# Mutations in a minibinder against a GCN5-related N-acetyltransferase

The target was a GCN5-related N-acetyltransferase from Archaeoglobaceae.

Target sequence: MLIRLARDDDMEDFVRIYGRAYEGLEEYAYTTRKEIKSYFRWLRKRDSEGMFVAVDDSTEEVVGFVACDTNWYSSFEEKEVGEIHELFVEPEWRGKGVGKALLEKGIEYARLKGRDLTELWVGEKNYKAREFYEKMGFKAAGSWGHWIRMVKRI

Starting binder sequence: RSSSSFALLKDDQLDEVEELIEELAELSGLPRPVVHYKFKEYYPEVAETSSDEEIYERLKAKVAELFAYFKRRRSQ

All structures and changes in binding were computed, and none was measured experimentally.

## Step 1: Ser2→Asn and Val34→Trp

In the starting binder, loop residue Ser2 had no persistent target contact, while Val34 in helix 2 lay against target Trp144 and Trp147. Predicted binding was essentially unchanged, and the starting design remained the parent. Asn2 stayed free, and the larger Trp34 reached only the same two rings.

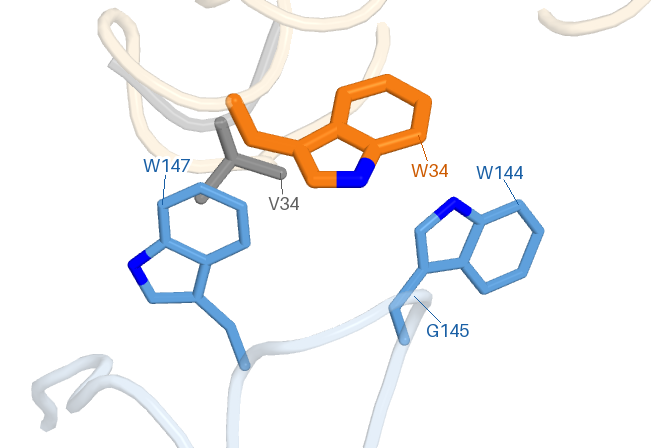
Val34→Trp, with the old side chain in gray, the new one in orange, and target Trp144, Gly145 and Trp147 in blue. The close-ups each come from a single predicted structure, whose polar contacts are dashed; the text counts only contacts that most of the models share.

## Step 2: Arg74→Leu

Arg74 in binder helix 3 rested on target Tyr73. The mutation was predicted to be neutral and was not kept. Leu74 met target Ser75 instead, and binder Arg73 reached target Phe76, perhaps an even exchange.

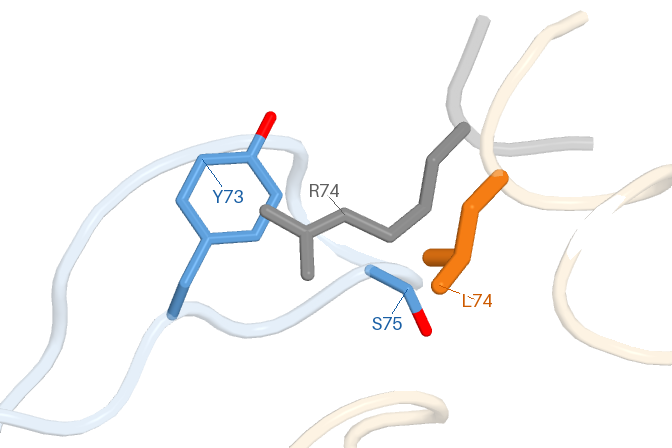
Arg74→Leu beside target Tyr73 and Ser75.

## Step 3: Glu26→Phe and Pro31→Ile

Glu26 in binder helix 1 hydrogen-bonded to target Trp42 and formed a salt bridge with target Arg46; Pro31 in the following loop touched target Trp121. The pair gave a large predicted loss and was discarded. No reliable binding mode emerged. Phenylalanine cannot make either polar interaction, although neither mutation was tested alone.

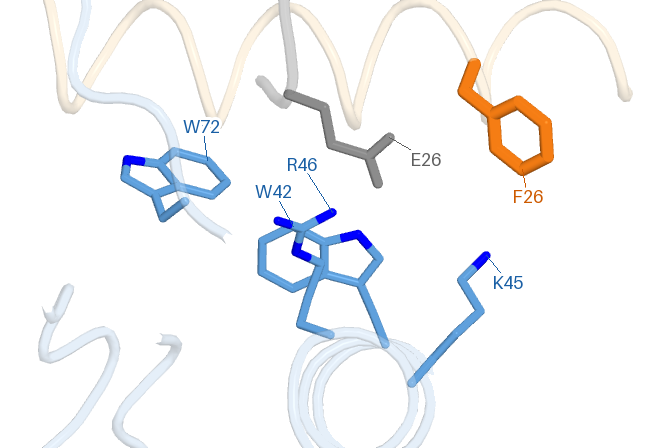
Glu26→Phe, overlaid on the parent's pose, with target Trp42, Lys45, Arg46 and Trp72.

## Step 4: Leu30→Gln

Leu30 in the binder loop nestled among target Phe76, Trp121 and Trp144. The variant was predicted to bind far worse and was dropped. Its placement was uncertain, but a polar amide probably suited this aromatic pocket poorly.

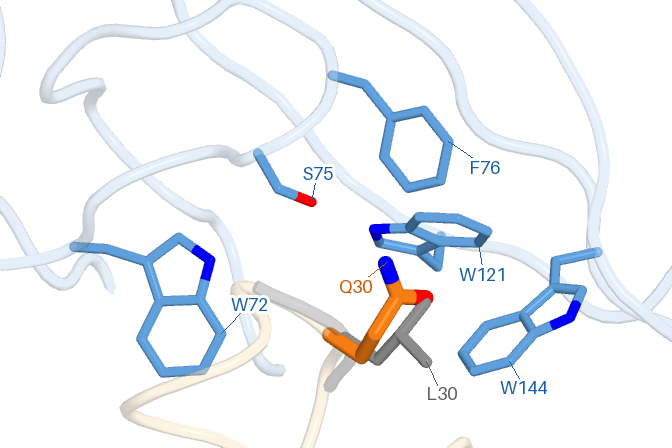
Leu30→Gln among target Trp72, Ser75, Phe76, Trp121 and Trp144.

## Step 5: Arg32→Tyr

Arg32 in binder helix 2 hydrogen-bonded to target Tyr30 and Ser38 and lay against target Tyr30, Tyr39 and Trp42. A large predicted loss left the parent in place. The variant could not be positioned reliably; a rigid, neutral ring presumably could not reproduce arginine's hydrogen bonds or its attraction to aromatic faces.

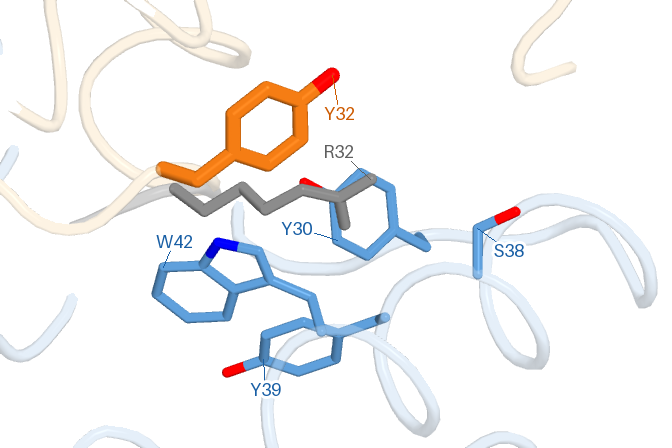
Arg32→Tyr with target Tyr30, Ser38, Tyr39 and Trp42.

## Step 6: Ser3→Asn and Arg32→Phe

Binder loop residue Ser3 had no lasting target contact, whereas Arg32 occupied the aromatic site just described. This pair was predicted to bind far worse and was set aside. No dependable complex resulted. Losing arginine's hydrogen bonds seemed the likelier cause, though this step did not separate the mutations.

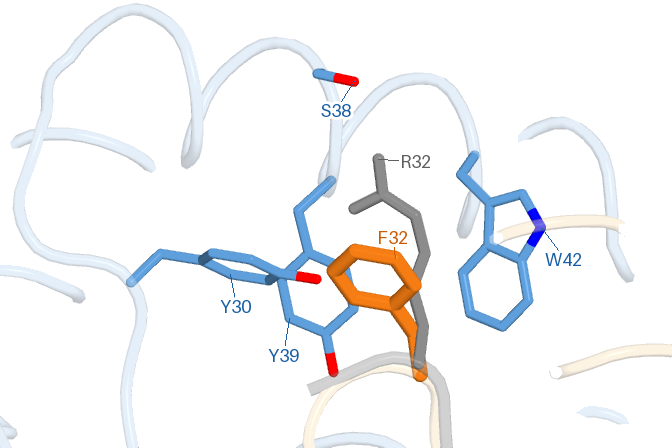
Arg32→Phe, overlaid on the parent's pose, with target Tyr30, Ser38, Tyr39 and Trp42.

## Step 7: Glu22→Leu and Phe70→Leu

In the binder, Glu22 of helix 1 leaned on target Trp42, and Phe70 of helix 3 grazed target Trp144. The result was a predicted loss, and neither mutation was kept. With the geometry uncertain, the effects of removing a charge and removing a ring could not be distinguished.

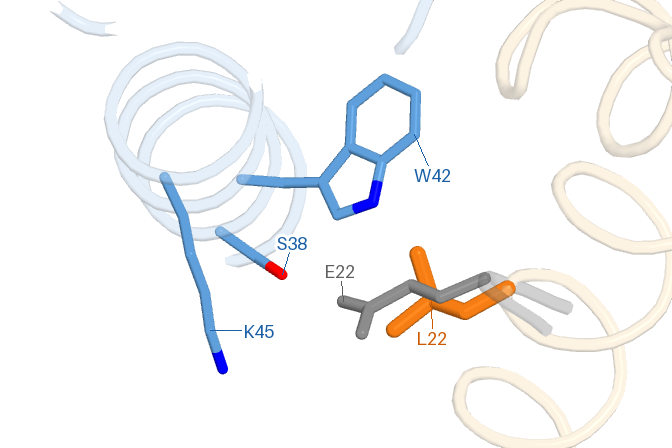
Glu22→Leu near target Ser38, Trp42 and Lys45.

## Step 8: Ala25→Lys

Ala25 in binder helix 1 made only glancing contact with target Trp72. Lysine brought a large predicted loss and was rejected. The binding mode was unresolved, but there may have been no room for a long, charged side chain.

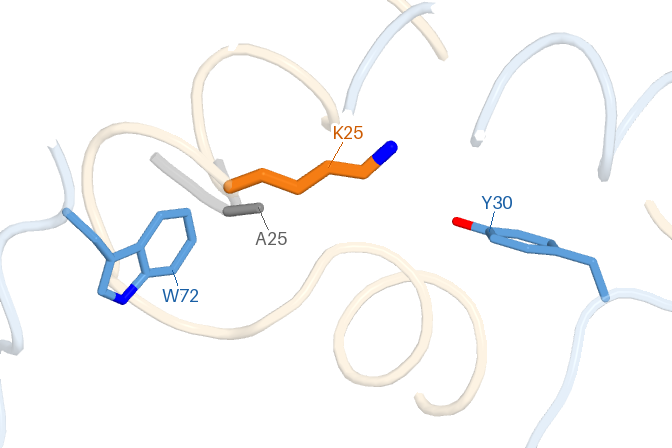
Ala25→Lys near target Tyr30 and Trp72.

## Step 9: Gly29→Pro and Pro31→Met

In the binder loop, the Gly29 backbone hydrogen-bonded to target Trp72, and Pro31 touched target Trp121. The variant was predicted to bind far worse, so the parent stood. It had no trustworthy placement. Proline at position 29 would restrict the backbone and remove its amide hydrogen, possibly distorting the loop, but Met31 could also have contributed.

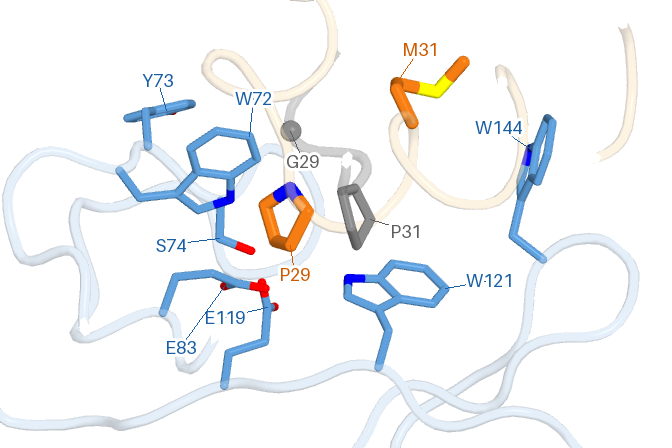
Gly29→Pro and Pro31→Met, overlaid on the parent's pose, with target residues including Trp72, Trp121 and Trp144.

## Step 10: Leu30→Trp and Arg32→Met

Binder Leu30 and Arg32 occupied the aromatic sites around target Trp121 and Tyr30, respectively. Replacing both produced a predicted loss, and the pair was dropped. The new contacts were uncertain; tryptophan may have crowded the first site, or methionine may have left the second without its hydrogen bonds.

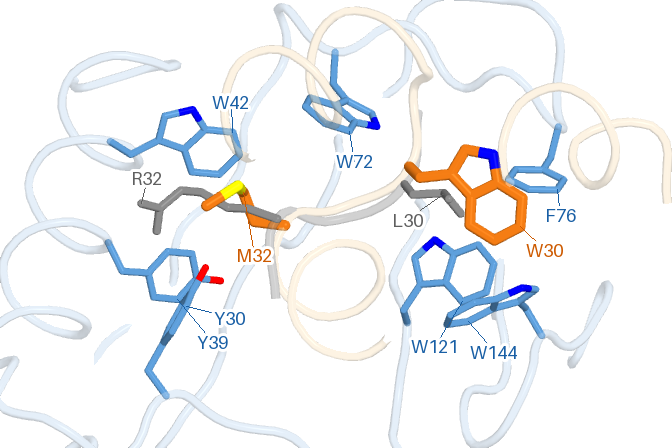
Leu30→Trp and Arg32→Met with target residues including Tyr30, Trp42, Phe76 and Trp121.

## Step 11: His36→Val

His36 in binder helix 2 lay against target Tyr30. Predicted binding held level, and the parent was retained. Val36 preserved the contact, suggesting that it did not require an imidazole. Elsewhere, binder Tyr37 gained a hydrogen bond to target Glu27, while binder Glu18 and Gly29 lost theirs.

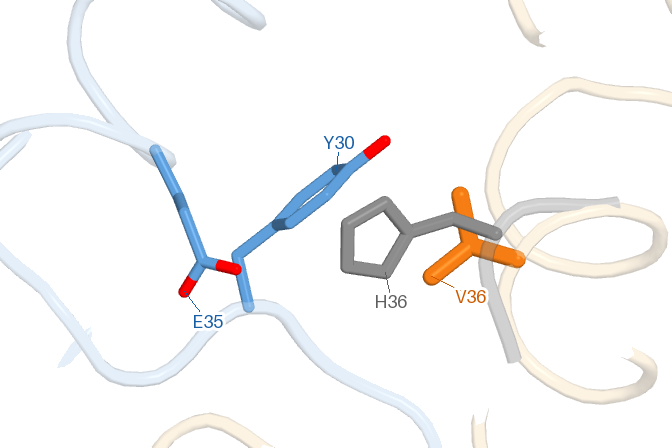
His36→Val beside target Tyr30 and Glu35.

## Step 12: Arg32→Glu

This mutation reversed the charge of binder Arg32, the hydrogen-bond partner of target Tyr30 and Ser38. The variant was predicted to bind worse and was not kept. Its position was poorly defined, but a shorter, negative side chain was probably a poor match for the electron-rich rings.

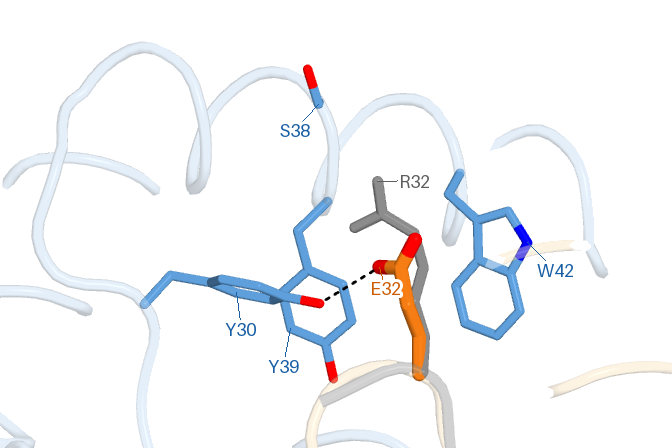
Arg32→Glu with target Tyr30, Ser38, Tyr39 and Trp42.

## Step 13: Glu22→His

Binder Glu22, which contacted target Trp42, was here replaced alone. A large predicted loss followed, and histidine was discarded. No reliable complex was available to explain this, although an acid may be preferred near target Lys45.

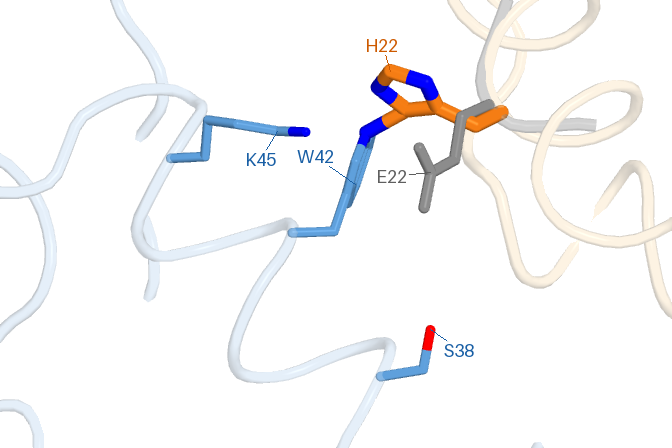
Glu22→His near target Ser38, Trp42 and Lys45.

## Step 14: Arg32→Phe

Binder Arg32, set among target Tyr30, Tyr39 and Trp42, became phenylalanine with binder Ser3 left intact. The variant was predicted to bind far worse and was rejected. It again lacked a dependable placement, and this mutation sufficed to account for step 6. Every replacement tried pointed to a need for arginine's combination of reach, charge and hydrogen bonding.

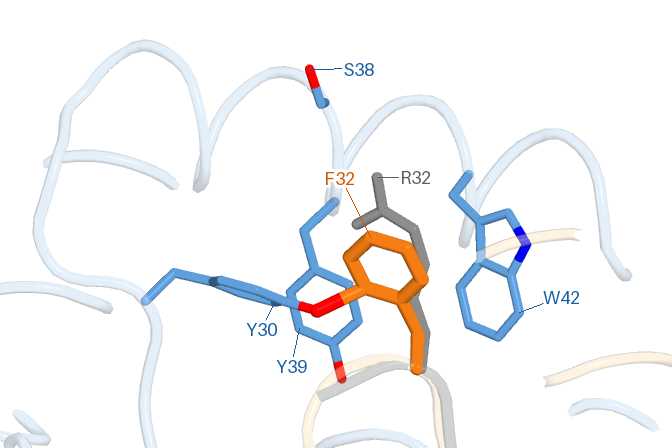
Arg32→Phe with target Tyr30, Ser38, Tyr39 and Trp42.

## Step 15: Pro31→Ser

Pro31, just before binder helix 2, rested on target Trp121. Serine gave a large predicted gain, and this variant became the parent. Ser31 kept that contact and added a hydrogen bond to target His85. Binder Val34 also reached target Trp121, and the backbone hydrogen bond of binder Gly29 moved there from target Trp72. A small hydroxyl and a freer backbone probably let the loop settle more favorably.

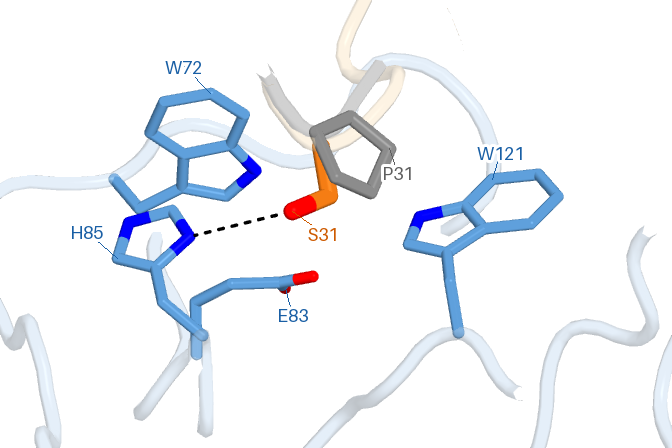
Pro31→Ser with target Trp72, Glu83, His85 and Trp121.

## Step 16: Glu18→Leu and Ile21→Ser

In helix 1 of the new parent, Glu18 sat near the similarly charged target Glu35, and Ile21 had no persistent target contact. The double mutant was predicted to bind better and became the parent. Leu18 lay against target Glu35, Ser21 brushed target Tyr30, and binder Asp11 gained a backbone hydrogen bond to target Lys34, while binder Ser5 and Gly29 lost hydrogen bonds. Relief of charge repulsion was a plausible cause, but neither mutation was isolated.

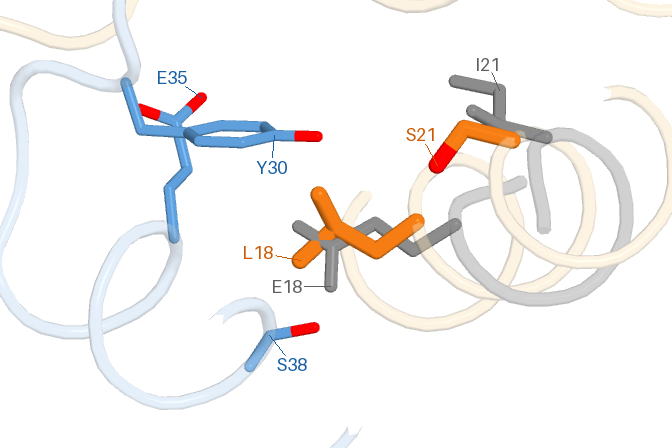
Glu18→Leu and Ile21→Ser with target Tyr30, Glu35 and Ser38.

## Step 17: Arg1→Gln and Glu22→Asp

The binder's terminal Arg1 skimmed target Glu26 and Thr31, and binder Glu22 touched target Trp42. Neither a gain nor a loss was predicted, so the parent stayed. Gln1 had no lasting contact, while Asp22 still met target Trp42, consistent with charge mattering more than length there.

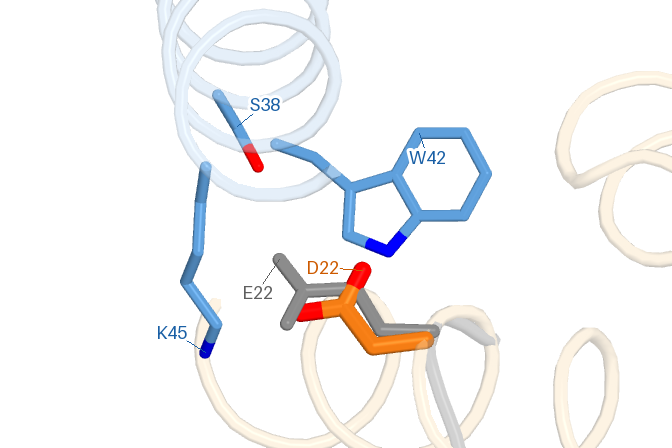
Glu22→Asp near target Ser38, Trp42 and Lys45.

## Step 18: Asp11→Ser

Asp11 in binder helix 1 engaged target Lys34 through packing, a salt bridge and a backbone hydrogen bond. The variant was predicted to bind about equally well and was not adopted. Ser11 kept the backbone bond and added a side-chain hydrogen bond to the same lysine, perhaps offsetting the lost salt bridge.

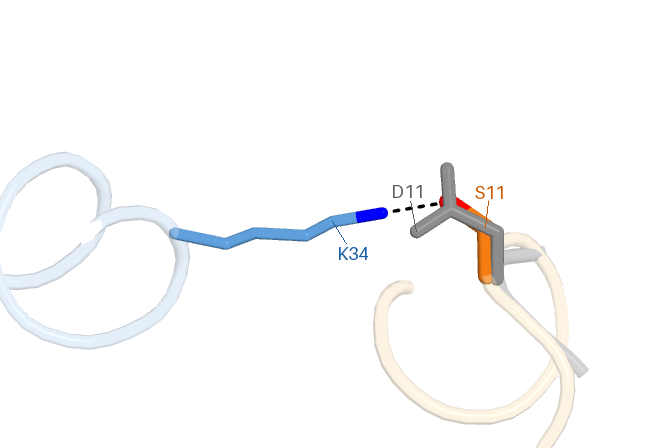
Asp11→Ser beside target Lys34.

## Final design: Glu18→Leu, Ile21→Ser and Pro31→Ser

The best design came from step 16 and was predicted to bind far better than the starting binder, with a confidently modeled interface.

Final binder sequence: RSSSSFALLKDDQLDEVLELSEELAELSGLSRPVVHYKFKEYYPEVAETSSDEEIYERLKAKVAELFAYFKRRRSQ

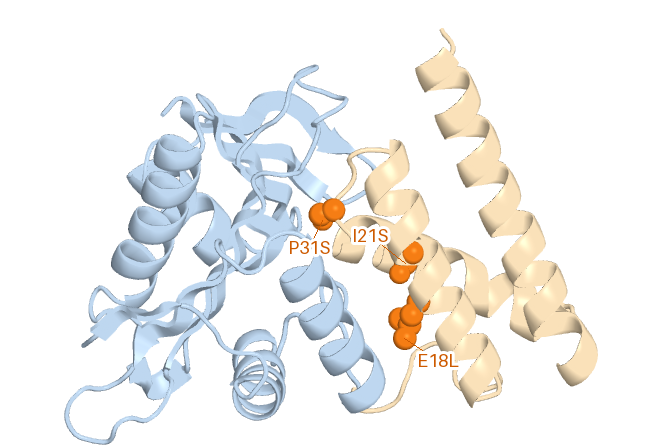
The final complex, with the target in pale blue, the binder in pale orange and the mutated side chains as orange spheres.

The predictions favored a binder that met the target's aromatic surfaces with its central loop and helix 2. Position 32 called for arginine among target Tyr30, Ser38, Tyr39 and Trp42, and position 30 for hydrophobic leucine against target Phe76, Trp121 and Trp144. Small, polar serine was preferred at position 31, although its hydrogen bond to target His85 was not seen in the final model. Binder positions 34 and 36 tolerated other side chains that preserved their packing.

In binder helix 1, the predictions favored an acid at position 22 and small alanine at 25. Evidence for an acid at 26, facing target Arg46, and an uncharged residue at 18, facing target Glu35, came only from paired mutations. The changes to avoid in the binder were replacing Arg32, putting a polar amide at 30 or lysine at 25, removing the charge at 22 and, less certainly, introducing proline at 29.